Scientist: The target is the ATP synthase epsilon chain from Hyphomicrobiales: MATFKFELVSPERILFSGEVVSVIVPSIEGEMTVLAGHAPLVATLKTGIVFVQTTGNNGKEFFVNGGLVEINAASTTILAEQGRFLEDVNAAVLDQEILSAETKLTGSQDEDEKKRLHDTLVQLREFKHVFEGRKAA

The starting minibinder is: SLLRKVFSAGINHPLDLLKAAKEGDREKMLNLFNEFIDVMKEAKKEGADKEDVEIIARKVMKTENFLFKQAGFSDEEIEKLKKKVEELLNQ

Predicted structure:
């Protein structure tokens, strides 16, 4: 079973570093499955879930909000502005992420930053809606 | 914090560069690179930790090398850009 190095990095810490079999990432152009030998690419991440499959039949799930993925044949790296274990995500966490983005948007004078924050808010609100729907089911 | 500011620049800059590369705008790609250098210099001047700056710069430069190569920059041109980053890191 072919493996590759994967790292998921946030400003506060490295959330994952190790050899993996696959990673599923929420790209703005659609969900992507990354395997060993994947063609090189850089893509923007949507707010969503990163699924990591390790060699020990263990899956790990991470919430990401804001970031990019960089892929080459031997490694994949995610830089996430916000990232945490999915098991630590709840409505209060998502509300706090939304409030933070709203506050930054209000204080911003940079048009490119404003657009990124607006897109982030749309994605966060959609994610929260889906996330709360899953729990109600 | 200075670390989050540096990290955010390290995310947004490669994404802006990706857009410029898709548009074939080589001059904008070079301008974006120089802006990133300036942001990193300002962060170090304001007291950002040298190791944190190095980690982010190296990850960003790895991504940017791929994008510059894809946009048709020569190996010589890319090496000049890499030298600017190394000079910044060695200050």
């Amino acid at each position: 079973m072919a493996t590759f190095k994967f790292e998921l990095v946030s400003p506060e810490r490295i959330l994952f570093s190790g050899e993996v079999v696959s990673v599923i990432v929420p790209s703005i152009e659609g969900e992507m499955t990354v395997l060993a030998g994947h063609a090189p690419l850089v893509a923007t991440l949507k707010t969503g879930i990163v699924f990591v499959q390790t060699t020990g039949n263990n899956g790990k799930e991470f919430f990401v909000n804001g970031g990019l993925v960089e892929i080459n044949a031997a490694s994949t790296t995610i830089l996430a502005e916000q990232g945490r274990f999915l098991e630590d995500v709840n409505a209060a966490v998502l509300d706090q992420e939304i409030l933070s983005a709203e506050t930054k948007l209000t204080g911003s004078q940079d048009e490119d930053e404003k657009k990124r924050l607006h897109d982030t808010l749309v994605q966060l609100r959609e994610f929260k809606h889906v996330f709360e729907g899953r729990k109600a089911a | 914090s200075l670390l989050r500011k540096v990290f955010s620049a390290g995310i947004n800059h490669p994404l802006d560069l990706l857009k410029a590369a898709k548009e074939g705008d080589r001059e904008k790609m070079l301008n974006l690179f120089n802006e990133f250098i300036d942001v990193m210099k300002e962060a170090k001047k304001e007291g950002a930790d040298k190791e944190d700056v190095e980690i982010i710069a190296r990850k960003v430069m790895k991504t940017e090398n791929f994008l510059f190569k894809q946009a048709g920059f020569s190996d010589e041109e890319i090496e000049k850009l890499k030298k600017k980053v190394e000079e910044l890191l060695n200050q």

Colleague: Every complex here is modelled, and every binding outcome is predicted from those models rather than measured.

Scientist: What does the first step, L3R/R4H/K59L in the binder, do?

Colleague: Predicted affinity increases, making this the incumbent. On helix 3, position 59 trades a salt bridge with target E7 for nonpolar contact with target V9 and L79. On helix 1, H4 keeps target P11 but loses arginine's polar links to E12, E81 and Q82, while R3 only grazes the surface. The leucine may outweigh those losses, though no substitution is tested alone.

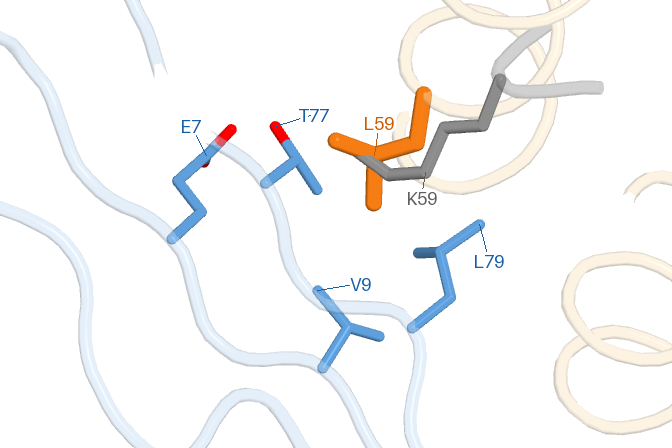
K59L beside target E7, V9, T77 and L79, with the old side chain gray, the new one orange and target residues blue. Only one of the repeated predictions is pictured each time, with dashes for its possible hydrogen bonds; the text follows the consensus of the predictions, so the two can differ.

Scientist: And T63V on top of that?

Colleague: It brings a large predicted gain and is carried forward. Threonine only brushes target L68 and E70, whereas valine settles against both, and binder F7 now reaches target I14. Replacing a hydroxyl with a methyl probably suits the nonpolar surface around L68 without demanding more room.

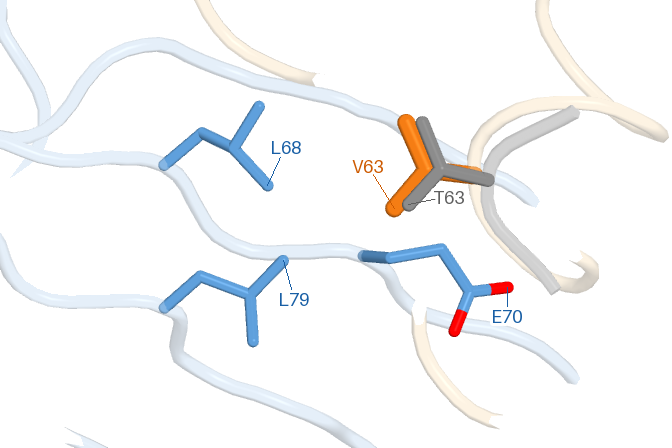
T63V with target L68, E70 and L79.

Scientist: How does H4N/I55W/L67Y fare?

Colleague: It is far inferior by the score. In the incumbent, H4 rests on target P11, I55 meets target I14, and L67 skims target V42. The variant cannot be placed reliably, so its contacts are unknown. The bulky aromatics may crowd the interface.

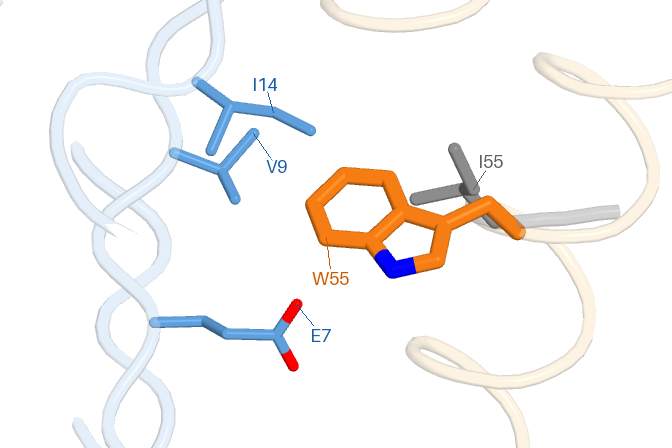
I55W laid onto the incumbent's pose, near target E7, V9 and I14.

Scientist: What about H4N alone?

Colleague: Predicted affinity is about unchanged, so H4 stays. Asparagine replaces packing against target P11 with a hydrogen bond to its backbone, and binder K19 loses its packing with target D112. This suggests the previous loss involves I55W, L67Y or both.

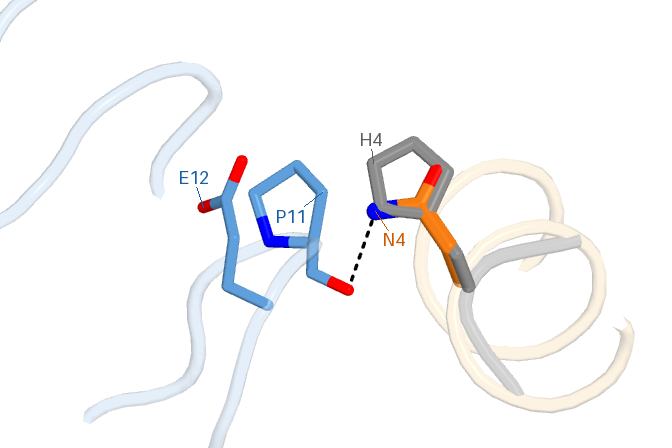
H4N with target P11 and E12.

Scientist: What happens with I11R/L59K/F66I?

Colleague: The modelled interaction gets much weaker, with no dependable arrangement. The incumbent's I11 lies among target S10, P11, L79, A80 and E81, its L59 now sits against target T77, and its F66 covers target P40, L41 and V42. Adding two charges and removing a ring plausibly disrupts this packing.

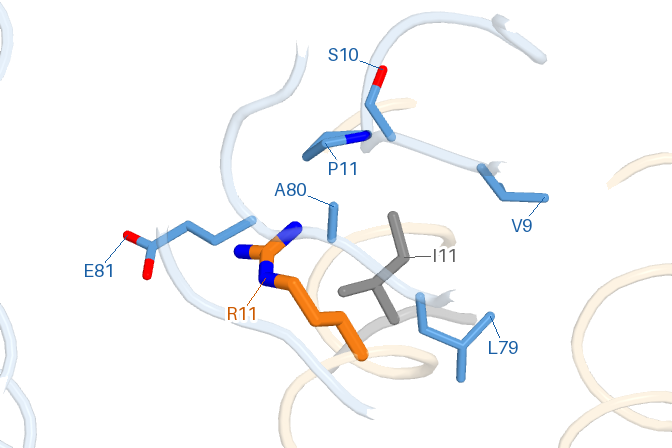
I11R among target V9, S10, P11, L79, A80 and E81.

Scientist: And P14I, in helix 1?

Colleague: That gives a large predicted loss. Proline contacts target L79, but isoleucine meets L68 instead, and the binder shifts. Binder F7 leaves target R13 and I14 and picks up S10. The compact proline may be what lets this helix seat closely.

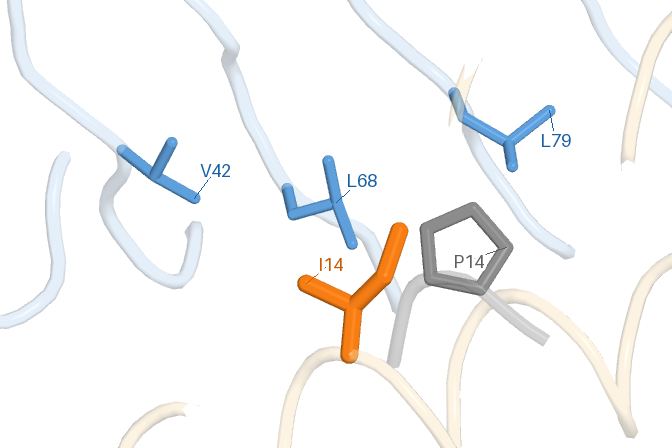
P14I with target V42, L68 and L79.

Scientist: What does F7K do?

Colleague: Predicted affinity decreases sharply. The phenyl ring spans target V9, P11, R13 and I14, and lysine retains only P11. A narrow, charged chain apparently cannot replace that broad nonpolar face.

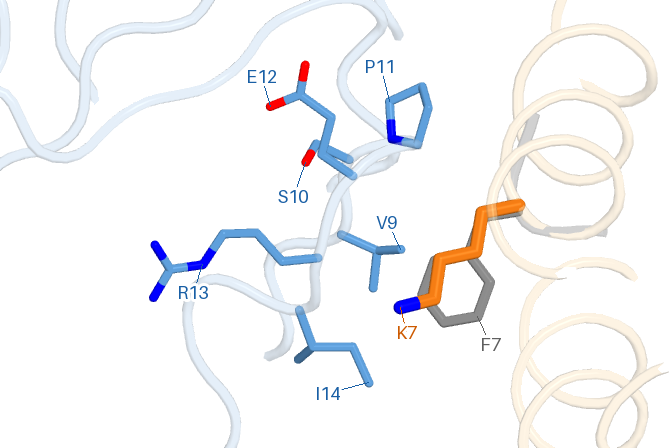
F7K beside the target stretch from V9 to I14.

Scientist: How about G10P/N12D/K62E?

Colleague: It is expected to be a much weaker binder, and its placement is uncertain. The incumbent's G10 and N12 hardly reach the target, but its K62 lies along target E70 and hydrogen bonds to S75. Glutamate there could repel E70, while proline at 10 could distort helix 1.

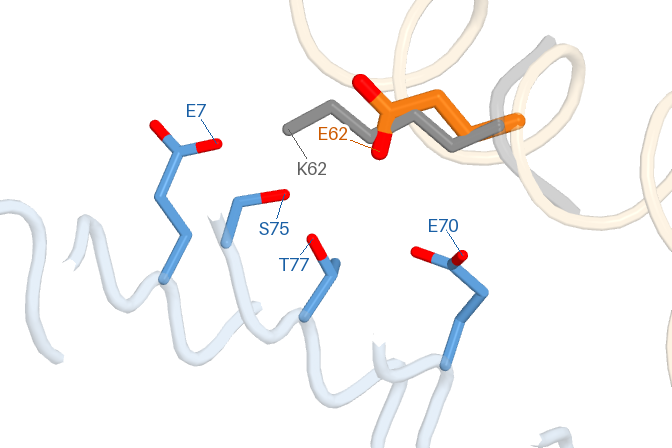
K62E with target E7, E70, S75 and T77.

Scientist: And F7L/P14M/F66M?

Colleague: The predicted loss is large, and no trustworthy complex emerges. All three side chains remain nonpolar, so hydrophobicity alone seems insufficient. Ring shapes may matter against target P11, L79 and V42, but their contributions cannot be separated here.

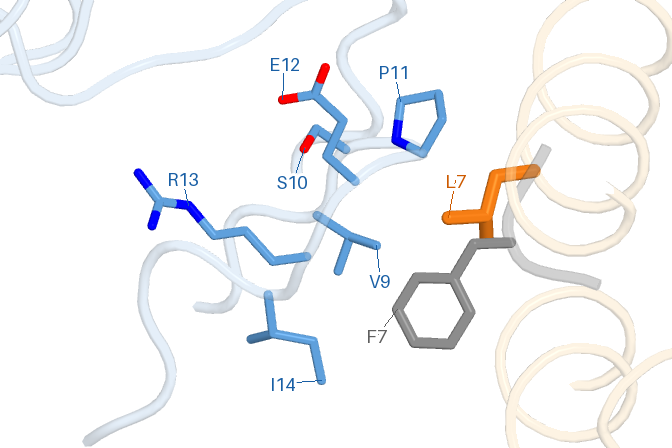
F7L near target V9, P11, R13 and I14.

Scientist: What comes of F7A/I55L/V63F?

Colleague: It is roughly level by the score, so the incumbent stays. Binder positions 7 and 55 lose steady contact, while F63 keeps target L68 and E70 and adds V42, V69 and L79. The binder shifts, bringing its L15 onto target P11, L79 and A80. This new packing may compensate for the missing ring at 7.

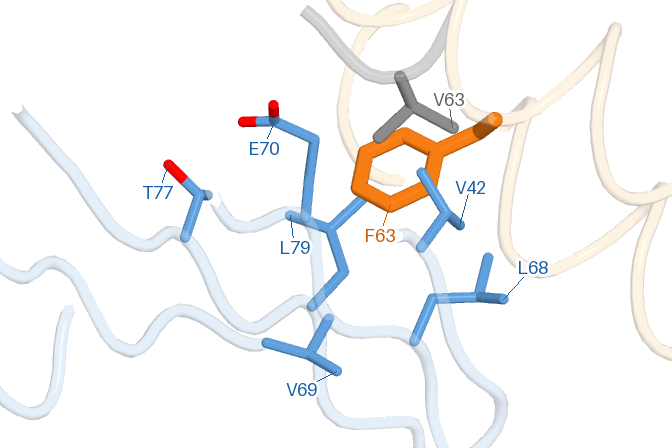
V63F with target V42, L68, V69, E70 and L79.

Scientist: What if the substitution is F7E?

Colleague: The modelled interaction becomes far weaker, without a reliable binding position. As with lysine, a charge seems a poor replacement for the ring over target V9 and P11, even with target R13 nearby.

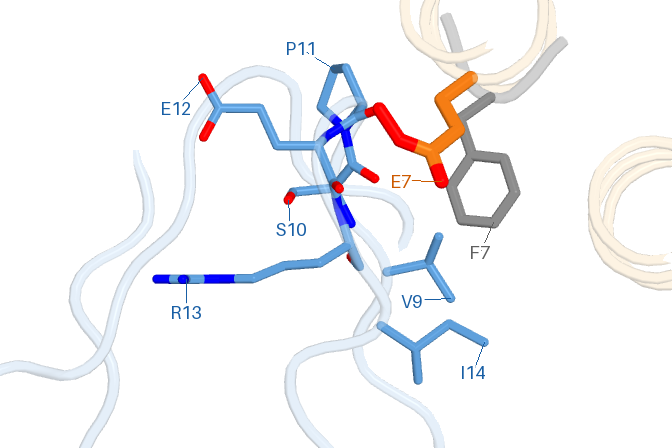
F7E beside target V9, P11, E12, R13 and I14.

Scientist: And V63R?

Colleague: Predicted affinity falls steeply. Valine's fit against target L68 and E70 gives way to an unresolved complex. Arginine could in principle pair with E70, but its long, charged side chain probably fits badly among the neighbouring nonpolar residues.

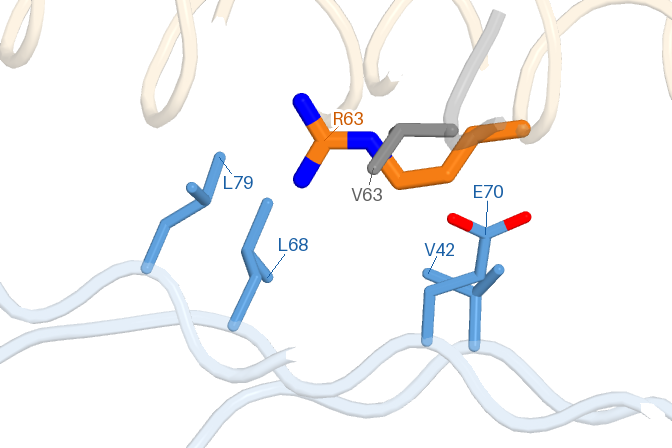
V63R with target V42, L68, E70 and L79.

Scientist: How does H4V/L15H/L18M compare?

Colleague: By the score, it is much inferior. V4 still touches target P11. H15 keeps target G67 and L68 and hydrogen bonds to E81, which leucine had packed against. Position 18 moves from target V42 to L68, and binder F7 and P14 lose target R13 and L79, respectively. The new bond apparently cannot offset the disturbed packing.

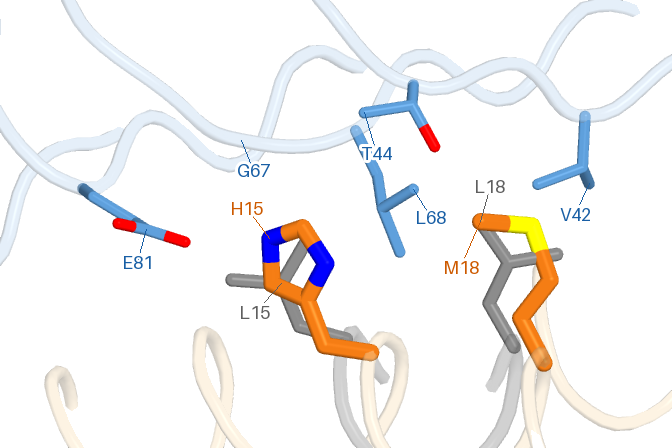
L15H/L18M with target V42, T44, G67, L68 and E81.

Scientist: What about L15I/K19I/F66E?

Colleague: This is expected to be a weaker binder. I15 keeps leucine's partners, but I19 gives up a salt bridge with target D112 and leans on R116. E66 holds target V42 while losing P40 and L41. Either loss could matter, despite a new salt bridge between binder K62 and target E70.

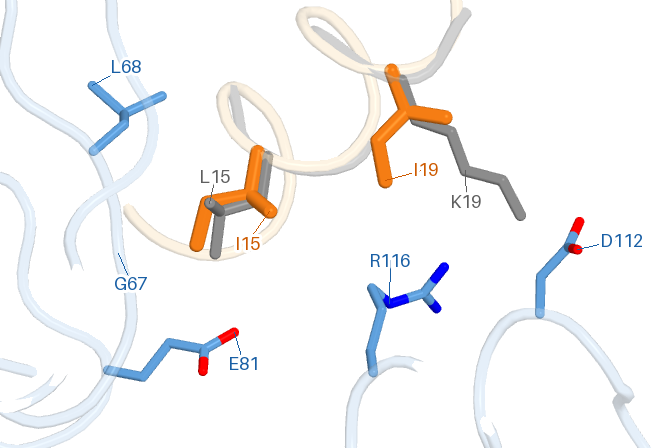
L15I/K19I with target G67, L68, E81, D112 and R116.

Scientist: And the step to A57L/V63I/F66I?

Colleague: It produces a large predicted loss. Position 57 has no lasting target contact either way. I63 exchanges target L68 for V42 and L79, and I66 exchanges target P40 and L41 for E70. Uncovering the P40 patch is a plausible cause, though the other substitutions may contribute.

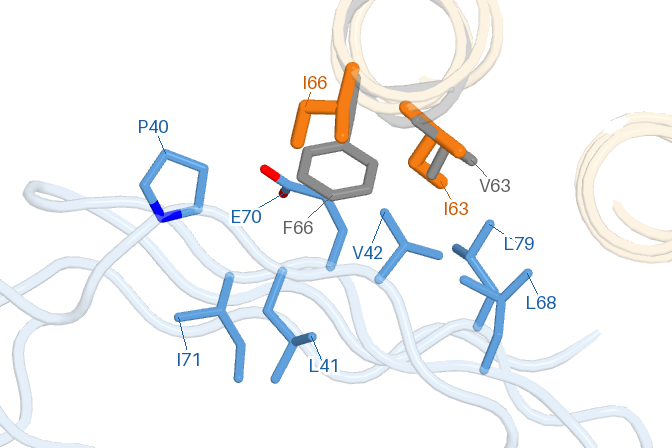
V63I/F66I with target P40, L41, V42, L68, E70 and L79.

Scientist: What does H4Q/I56Y/F66L give?

Colleague: Predicted affinity decreases greatly, and the model is too uncertain to assign contacts. Leucine may cover target P40 to V42 less well than phenylalanine, or tyrosine may be too large where binder I56 just grazes target V9.

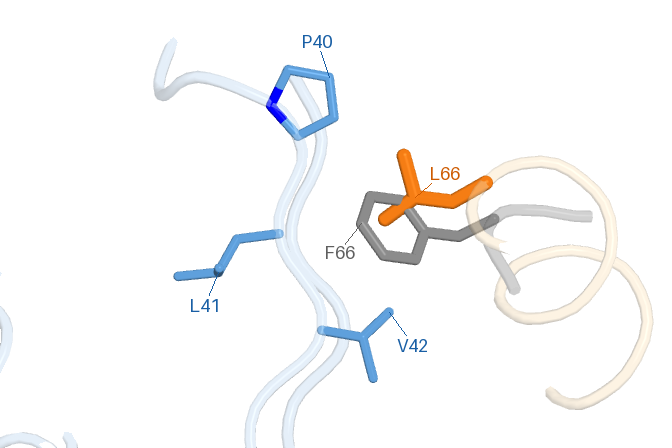
F66L with target P40, L41 and V42.

Scientist: And H4E/L59H/F66M?

Colleague: The modelled interaction weakens greatly. E4 lets go of target P11, H59 adds target L79 to T77, and M66 retains all of phenylalanine's partners. The binder shifts, and its F7 loses target R13 and I14. Repulsion between binder E4 and target E12 is possible, but the contacts single out no cause.

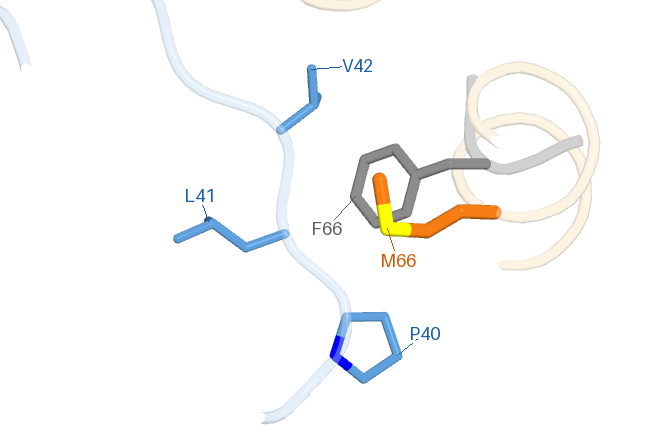
F66M with target P40, L41 and V42.

Scientist: How does K19R/I55Y/I56M fare?

Colleague: There is a predicted gain, and it becomes the incumbent. Y55 keeps target I14, extends over V9 and E7, and hydrogen bonds to E7. M56 makes fuller contact with target V9. R19 gives up the salt bridge to target D112 and rests against R116, despite their like charges. Binder L18 also gains target L68, and binder K22 hydrogen bonds to target T44. Better coverage around V9 may explain the gain, though no substitution is isolated.

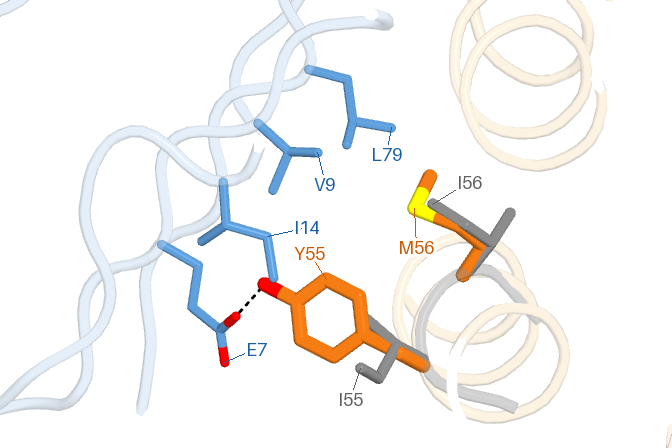
I55Y/I56M with target E7, V9, I14 and L79.

Scientist: Which design is best overall?

Colleague: This one, which carries L3R/R4H/K19R/I55Y/I56M/K59L/T63V and is expected to be a far stronger binder than the start: SLRHKVFSAGINHPLDLLRAAKEGDREKMLNLFNEFIDVMKEAKKEGADKEDVEYMARLVMKVENFLFKQAGFSDEEIEKLKKKVEELLNQ

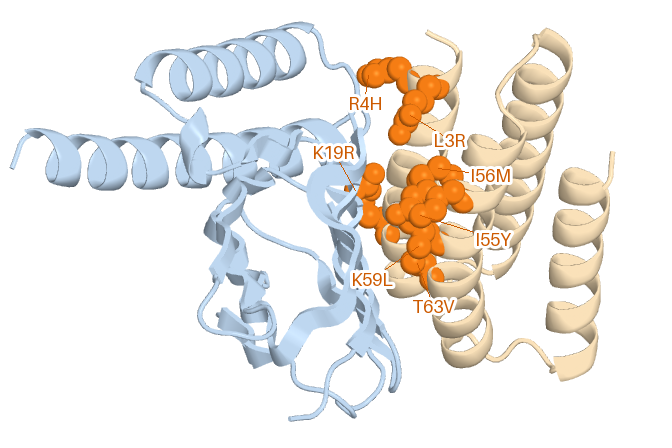
The final complex, with the target pale blue, the binder pale orange and side chains that differ from the start as orange spheres.

Scientist: So what does this target want from a binder?

Colleague: The predictions favor closely fitted nonpolar side chains across its strands and adjoining loops. On binder helix 1, that means aromatic F7 over target V9, P11 and I14, I11 and compact P14 against target L79, and leucines at 15 and 18 around target L68. On helix 3, valine at 63 against target L68 and E70 has the clearest support, and phenylalanine at 66 covers target P40 to V42. Every variant replacing F66 fares worse, although each carries other substitutions too.

Evidence from combined substitutions also favors binder Y55 and M56 near target E7 and V9, leucine at 59, and lysine at 62 beside target E70. Position 4 accepts histidine or asparagine.

The predictions argue against charge at 7, arginine at 63 and isoleucine at 14. They also caution against treating nonpolar residues as interchangeable: losing the ring at 7 is tolerated only in a shifted complex with a new ring at 63.